# Lab Notebook: Edits to a Three-Helix Face on Dihydrofolate Reductase

The most distinctive residue of this site was a histidine on a target helix, a side chain that is aromatic and can also form hydrogen bonds. In the starting design, three binder residues from two different helices converged on it. The target was dihydrofolate reductase from the Patescibacteria group, an enzyme that makes tetrahydrofolate, and the binder was a 67-residue minibinder. Structures and binding outcomes alike were computed, not measured, and any of them could be wrong.

Target sequence: MTPRLSMIVAVANHSVIGRGQDMAWHIRSDLRRFRAMTEGKTIIVGRETFEHLRHAYESRNKPLPERKQVILTKNMNYHVDLPNCFVCHTVDEAISKAYDIEKVEILVVGGGTIFSQMIDRVERLYLTKVELDVDGDVFFPNYSQFSKVISEEPQEEDGIKFRYLTLERV

Starting design: MEKSAIKVALEIVKLYDDPMARAVVMSIKRSGATNSETVENIYLAALLLGSEIIMNIYVELLKRLRE

Backbone model:
Amino acid sequence: MTPRLSMIVAVANHSVIGRGQDMAWHIRSDLRRFRAMTEGKTIIVGRETFEHLRHAYESRNKPLPERKQVILTKNMNYHVDLPNCFVCHTVDEAISKAYDIEKVEILVVGGGTIFSQMIDRVERLYLTKVELDVDGDVFFPNYSQFSKVISEEPQEEDGIKFRYLTLERV
Amino acid sequence: MEKSAIKVALEIVKLYDDPMARAVVMSIKRSGATNSETVENIYLAALLLGSEIIMNIYVELLKRLRE
Repeated sequence: MTPRLSMIVAVANHSVIGRGQDMAWHIRSDLRRFRAMTEGKTIIVGRETFEHLRHAYESRNKPLPERKQVILTKNMNYHVDLPNCFVCHTVDEAISKAYDIEKVEILVVGGGTIFSQMIDRVERLYLTKVELDVDGDVFFPNYSQFSKVISEEPQEEDGIKFRYLTLERV
Repeated sequence: MEKSAIKVALEIVKLYDDPMARAVVMSIKRSGATNSETVENIYLAALLLGSEIIMNIYVELLKRLRE
């Protein structure tokens, strides 16, 4: 069976990523949802974001979470000697590697440049859409091609409206 | 008034006795991230590490940036 290649992201109005309103309830829901979707699975993550994780684990001398991590970087000299971590240097290489090691679903988790590089390759988008206007300078790419709504769950908490959307490419 | 996200994050992280959170914020500082990149990377680190403390830093950062 061919695994599904999906992307997971939260956006505000006008596709802003990296900024949002104070939403304490949103934070716990995002942690639980993200864990439920990624545990035991394979993610594709950018090197810069992964380095922040690695430094955190080195400071605590703790193992990385139980998932497979494909790290995408143009840096041919970048190496990671950790279990279940795989370095790839092109989008095609990262996808090929993820297909070799994943049976169910591959989740592209960003950051921002990874989203732009991979949006045209994913089949499914797991989107948390927060209905807020936020000033920002990092944007999620245009996703109008994901017009097939698999599911939509409206949410409202503490006066802030958001939706969990599962979208697929037509 | 636009505040420096990394300076604010450094102030917030000092309120926690958590080496993991400190390492994340220091790594972001060293990377030279913009304000938006700082906010994004703190959020992603909270998710990827499964850290409530880092998520709380994210929330407090957003509050202070909006003031």

That histidine was target H52. Binder S27 and I28 (helix 2) and N41 (helix 3) all met it. Nearby, binder M20 rested on target A56 and R60, and L49 on L53, A56 and Y57. At the other end of the site, binder helix 4 placed M55 against target I27 and L31. Each edit below was made on the best design so far, the incumbent.

## D18Q

With the starting design as the incumbent, D18Q was predicted to lower affinity for the target, and it was not kept. D18 sat in the loop before binder helix 2 and had no steady contact with the target. Q18 only grazed target R60. The contacts did not account for the drop. Glutamine is neutral, so the loss of a negative charge near an arginine may have contributed.

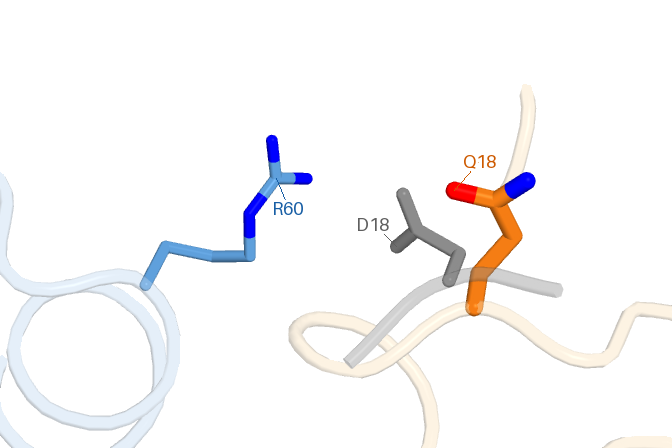
Close-up of D18Q, with the old side chain in gray, the new one in orange and target residue R60 in blue. These views use one predicted model apiece and draw its polar contacts as dashes; the text follows the consensus of the predictions, so the two can differ.

## M20E

Were the binder to take on M20E, the predicted result would be an improvement in binding, and this variant became the incumbent. M20, on helix 2, had rested on target A56 and R60. E20 gave up the listed contact with A56 but stayed against R60 and formed a salt bridge with it. Elsewhere, binder Y58 came to lie against target I27. The likely reason was charge: a negative side chain suits an arginine better than a neutral methionine does.

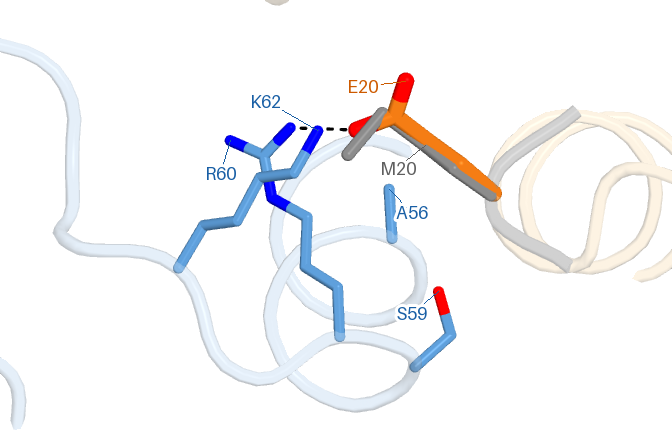
Close-up of M20E, with target residues A56, S59, R60 and K62 drawn.

## N56W

Carrying N56W, the binder was probably no different from the incumbent in predicted affinity, so the edit was not carried forward. N56, on helix 4, had made only slight contact with target R28. W56 reached A24 and I27 instead, and binder E52 gained contact with R28. In exchange, L47 lost L31, Y58 lost I27 and V59 lost A24. The large aromatic ring probably gained about as much contact as its neighbors gave up.

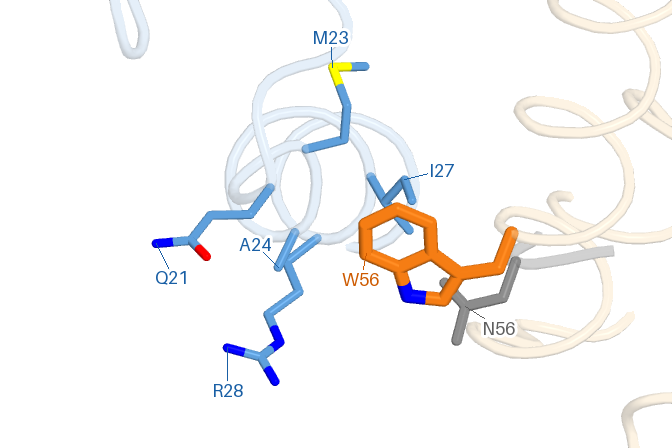
Close-up of N56W, with target residues Q21, M23, A24, I27 and R28 drawn.

## I28N

The I28N variant was predicted to bind far more weakly than the incumbent, and it was dropped. I28, on helix 2, had lain against target H52. The model could not place N28 with confidence, so its new contacts were unknown. Asparagine is polar and smaller than isoleucine, and the loss of a greasy surface against H52 was the likeliest reason.

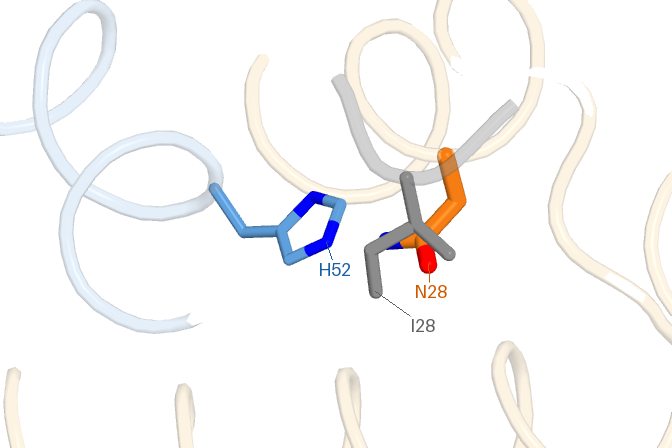
Close-up of I28N, with target residue H52 drawn.

## N41Q

The N41Q variant was predicted to show stronger binding than the incumbent, and it took over that role. N41, on helix 3, had hydrogen-bonded to target T49 and rested against H52. Q41 kept both interactions and added packing against T49. Glutamine carries the same amide group on a side chain one carbon longer, and that extra reach probably helped it cover T49.

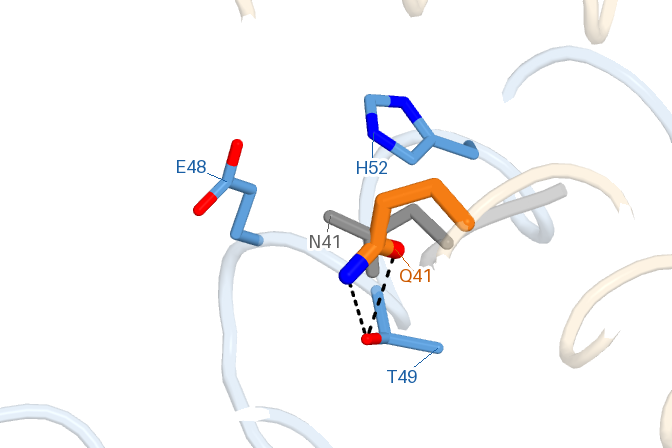
Close-up of N41Q, with target residues E48, T49 and H52 drawn.

## E40L

Against the incumbent, E40L was predicted to keep affinity at baseline, and it was not adopted. E40, on helix 3, had rested on target G111 and hydrogen-bonded to the backbone of G112. L40 lost both interactions and only brushed I17 and G112. Since so little changed in the prediction, the glutamate's polar contact was probably worth little here.

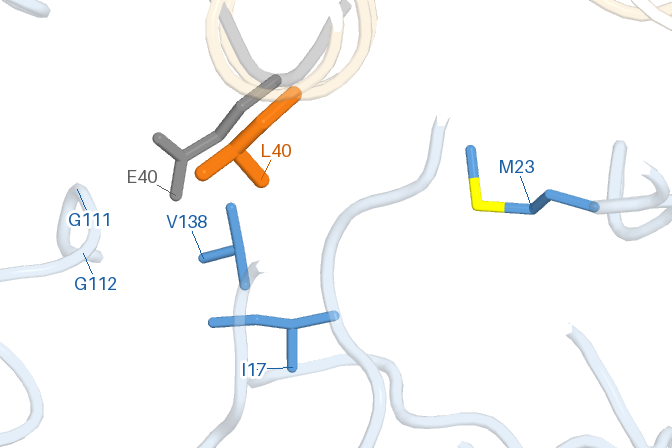
Close-up of E40L, with target residues I17, M23, G111, G112 and V138 drawn.

## L49F

Were the binder to take on L49F, the predicted result would be a large loss of binding, and the edit was rejected. L49, on helix 3, had sat against target L53, A56 and Y57. F49 was modelled against the same three residues, so the contact list did not explain the result. Phenylalanine is bulkier than leucine, and a space already filled by leucine may not have accepted it well.

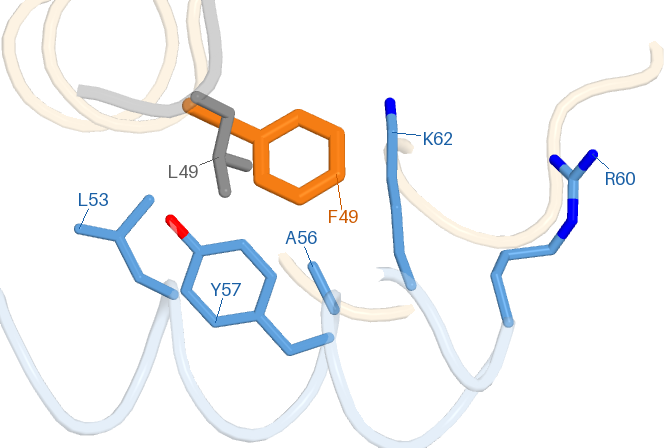
Close-up of L49F, with target residues L53, A56, Y57, R60 and K62 drawn.

## E20F

Carrying E20F, the binder was predicted to be much weaker than the incumbent, and E20 stayed. E20 had held its salt bridge with target R60. F20 touched more of the target, namely A56, Y57, R60 and K62, but it had no charge to offer the arginine. Nearby, binder A23 moved its contact from H55 to A56. The lost charge pairing was the likely reason, and the added aromatic surface did not make up for it.

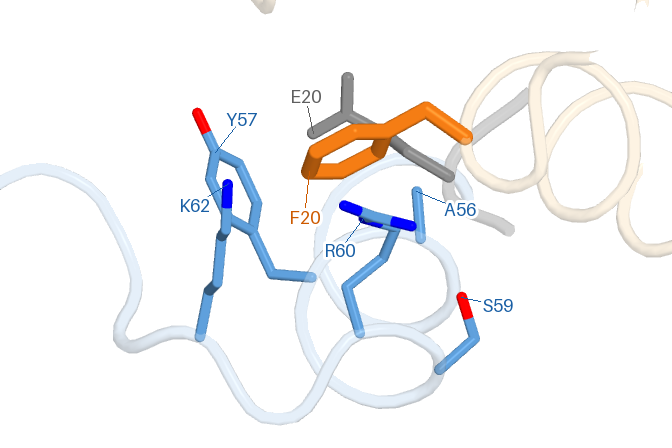
Close-up of E20F, with target residues A56, Y57, S59, R60 and K62 drawn.

## Q41Y

In the computed complex, the Q41Y variant was predicted to associate less readily than the incumbent, so Q41 was retained. Q41 had hydrogen-bonded to target T49 while resting on T49 and H52. Y41 kept its contact with H52 but moved its hydrogen bond to E48, which it also lay against, and lost T49 altogether. The bulky ring probably suited the space beside T49 less well than the slimmer amide side chain.

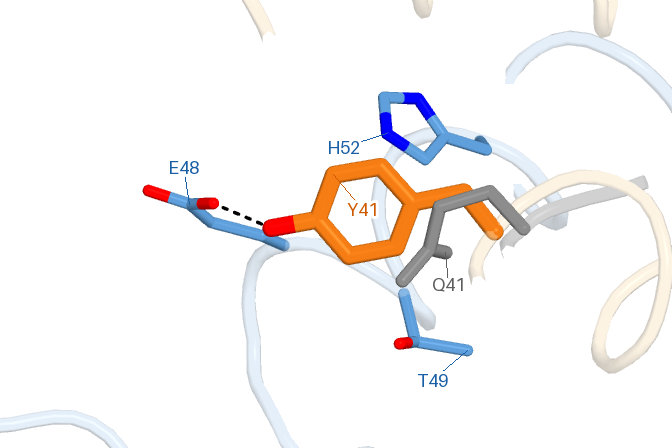
Close-up of Q41Y, with target residues E48, T49 and H52 drawn.

## S27F

The S27F variant was predicted to show far weaker binding than the incumbent, and it was set aside. By this stage S27, on helix 2, hydrogen-bonded to both target H52 and H55 and rested against both. F27 had no confidently modelled position, so its contacts could not be read. Phenylalanine is much larger than serine and cannot hydrogen-bond through its side chain, which probably cost the binder both histidine interactions.

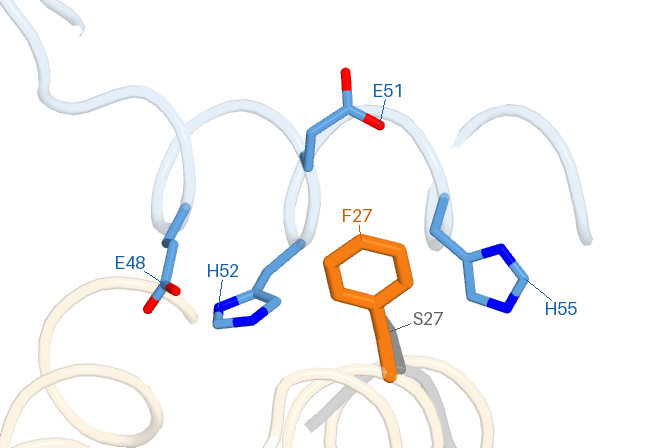
Close-up of S27F, with target residues E48, E51, H52 and H55 drawn.

## E40I

With the incumbent as the baseline, E40I was predicted to leave affinity unchanged, and it was not carried forward. E40 had contacted target G111 and the backbone of G112. I40 turned to G18 and V138 instead. Elsewhere, binder L48 gained contact with V109 and L65 with G20. As with leucine, swapping the polar contact for a greasy side chain made no clear difference, so this position probably mattered little.

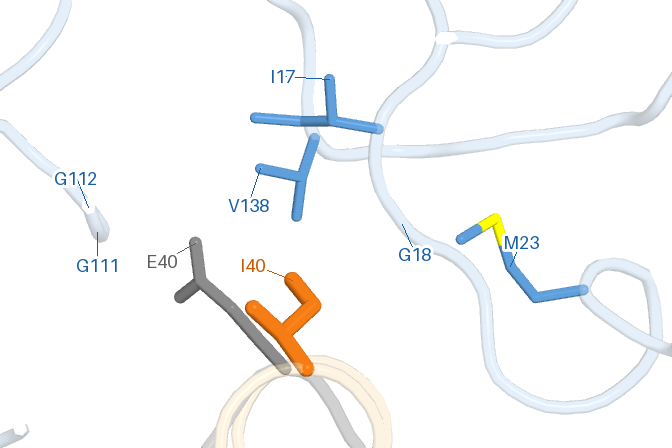
Close-up of E40I, with target residues I17, G18, M23, G111, G112 and V138 drawn.

## P19K

Were the binder to take on P19K, the predicted result would be no change in binding, and P19 remained. P19, at the start of helix 2, made only marginal contact with target S59, and K19 did the same. Binder L48 picked up contact with V109. The new positive charge found no listed partner on the target, which probably explains why it brought no gain.

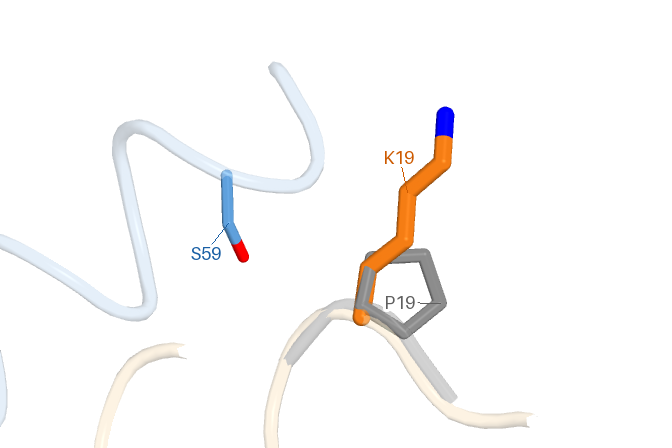
Close-up of P19K, with target residue S59 drawn.

## S27Q

Carrying S27Q, the binder was predicted to be much weaker than the incumbent, and S27 was kept. S27 had hydrogen-bonded to target H52 and H55. Q27 rested against H52 but lost both hydrogen bonds and all listed contact with H55. Binder Q41 gained a hydrogen bond to H52, while E20 no longer lay against R60. Glutamine is polar, so polarity alone was not enough; its greater size was the likelier problem, as it may have been for phenylalanine.

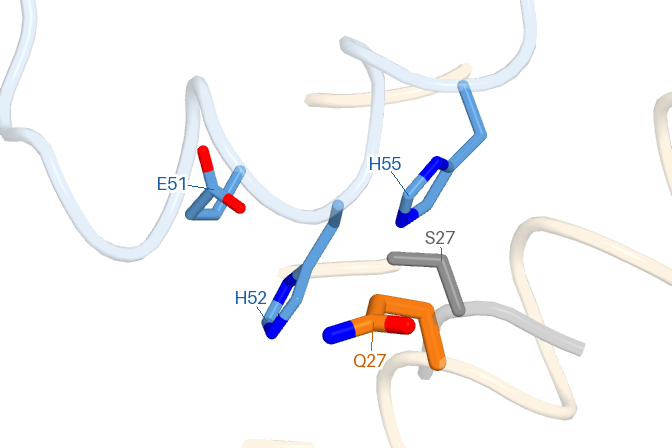
Close-up of S27Q, with target residues E51, H52 and H55 drawn.

## E20W

In the computed complex, the E20W variant was predicted to associate far less readily than the incumbent, and it was discarded. E20 had paired its charge with target R60. W20 hydrogen-bonded to the backbone of A56 and lay against A56, Y57 and R60, while binder A23 lost its contact with H55. As with phenylalanine, the wider aromatic contact probably failed to replace the salt bridge.

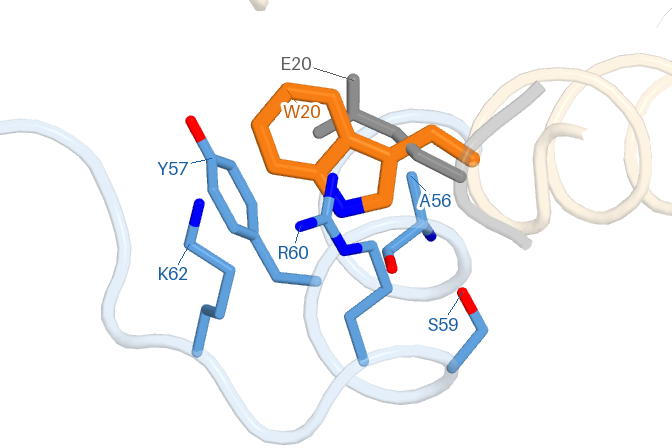
Close-up of E20W, with target residues A56, Y57, S59, R60 and K62 drawn.

## E40R

The E40R variant was predicted to bind on par with the incumbent, and E40 stayed. E40's contacts with target G111 and G112 were lost, and R40 only skimmed I17. Away from the edit, binder R66 formed a salt bridge with target D22. Even a reversal of charge left the prediction about level, probably because the side chain at position 40 had no strong partner.

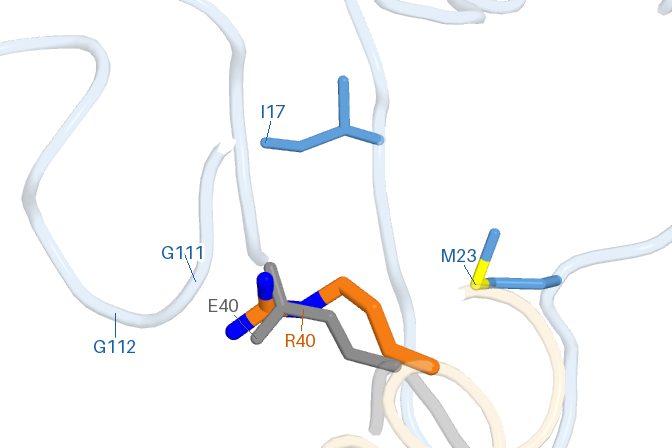
Close-up of E40R, with target residues I17, M23, G111 and G112 drawn.

## M55F

With the incumbent as the baseline, M55F was predicted to raise affinity for the target, and it became the new incumbent. M55, on helix 4, had rested on target H26 and L31. F55 covered H26, I27, R28 and L31. Binder Y58 also gained contact with H26, while E40 lost G111. The broad aromatic side chain probably suited this stretch by covering more of it.

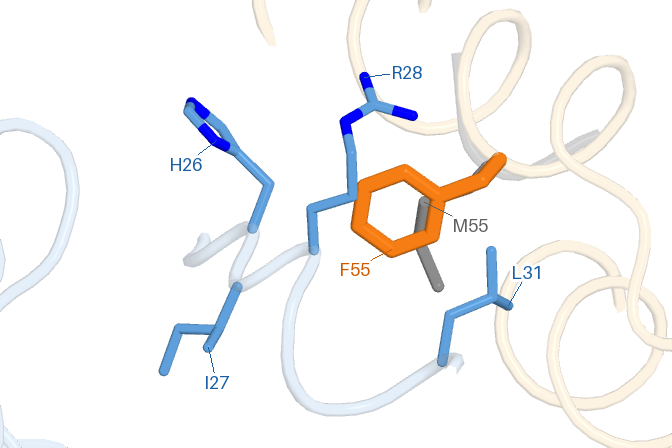
Close-up of M55F, with target residues H26, I27, R28 and L31 drawn.

## E2S

Were the binder to take on E2S, the predicted result would be no change in binding, and the edit was not carried forward. E2, in the loop at the start of the chain, had lain against target Q21. S2, a much shorter side chain, had no steady contact there. The Q21 contact was probably worth little.

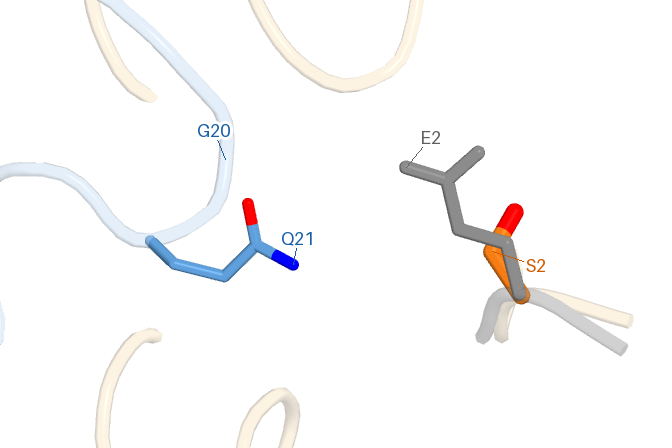
Close-up of E2S, with target residues G20 and Q21 drawn.

## A23G

Carrying A23G, the binder was predicted to be weaker than the incumbent, and A23 was retained. A23, on helix 2, had rested against target H55, and G23 made only faint contact with it. Binder L48 gained contact with R67, while E37 came near E48, which has the same charge. Glycine lacks alanine's methyl group, and losing that small surface against H55 was a likely reason.

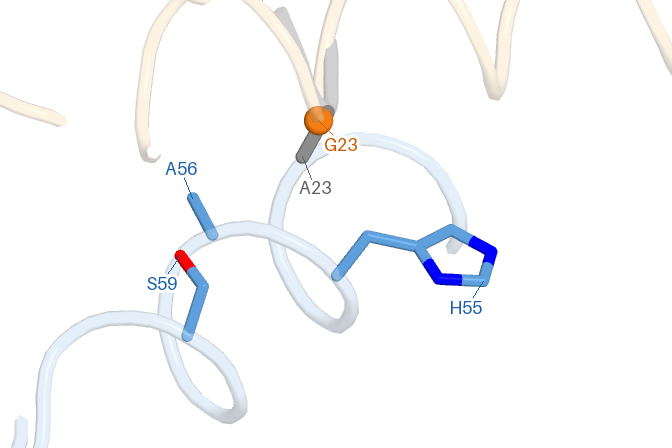
Close-up of A23G, with target residues H55, A56 and S59 drawn.

## The final design

The best design overall was the starting binder with M20E, N41Q and M55F. It was predicted to bind far better than the start.

Final design: MEKSAIKVALEIVKLYDDPEARAVVMSIKRSGATNSETVEQIYLAALLLGSEIIFNIYVELLKRLRE

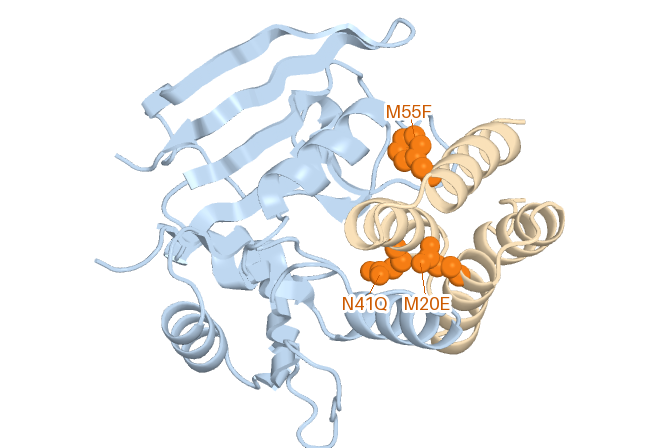
The whole final complex, with the target in pale blue, the binder in pale orange, and the side chains that differ from the start shown as orange spheres.

## What this target wants from a binder

The predictions favored a helix 2 that stays slim and well matched to the target's histidines. At position 27, a small hydroxyl side chain beside H52 and H55 was predicted to do far better than either larger replacement, polar or aromatic. At 28, the predictions favored a hydrophobic side chain against H52 over asparagine. At 23, they preferred alanine's methyl group beside H55 to glycine. At 20, they ranked a negative charge facing R60 above methionine, phenylalanine and tryptophan, even where the aromatics touched more of the target.

On helix 3, the predictions favored glutamine at 41, long enough to cover T49 while bonding to it, over both asparagine and tyrosine. Leucine at 49 was strongly preferred to phenylalanine, for reasons the contacts left unclear. On helix 4, a broad aromatic at 55 was favored over methionine, along the stretch from H26 to L31. Aromatic bulk therefore seemed to help at 55 but not at 20, 27, 41 or 49.

Positions 2, 19, 40 and 56 tolerated the changes tried, so they look like poor places to seek affinity, though they may be free to serve other needs. The loop aspartate at 18 was better left alone in the predictions, although its role stayed uncertain. Binder L44, L47 and L48 also met the target in the final model, but no edit tested them directly, so their importance remains a guess.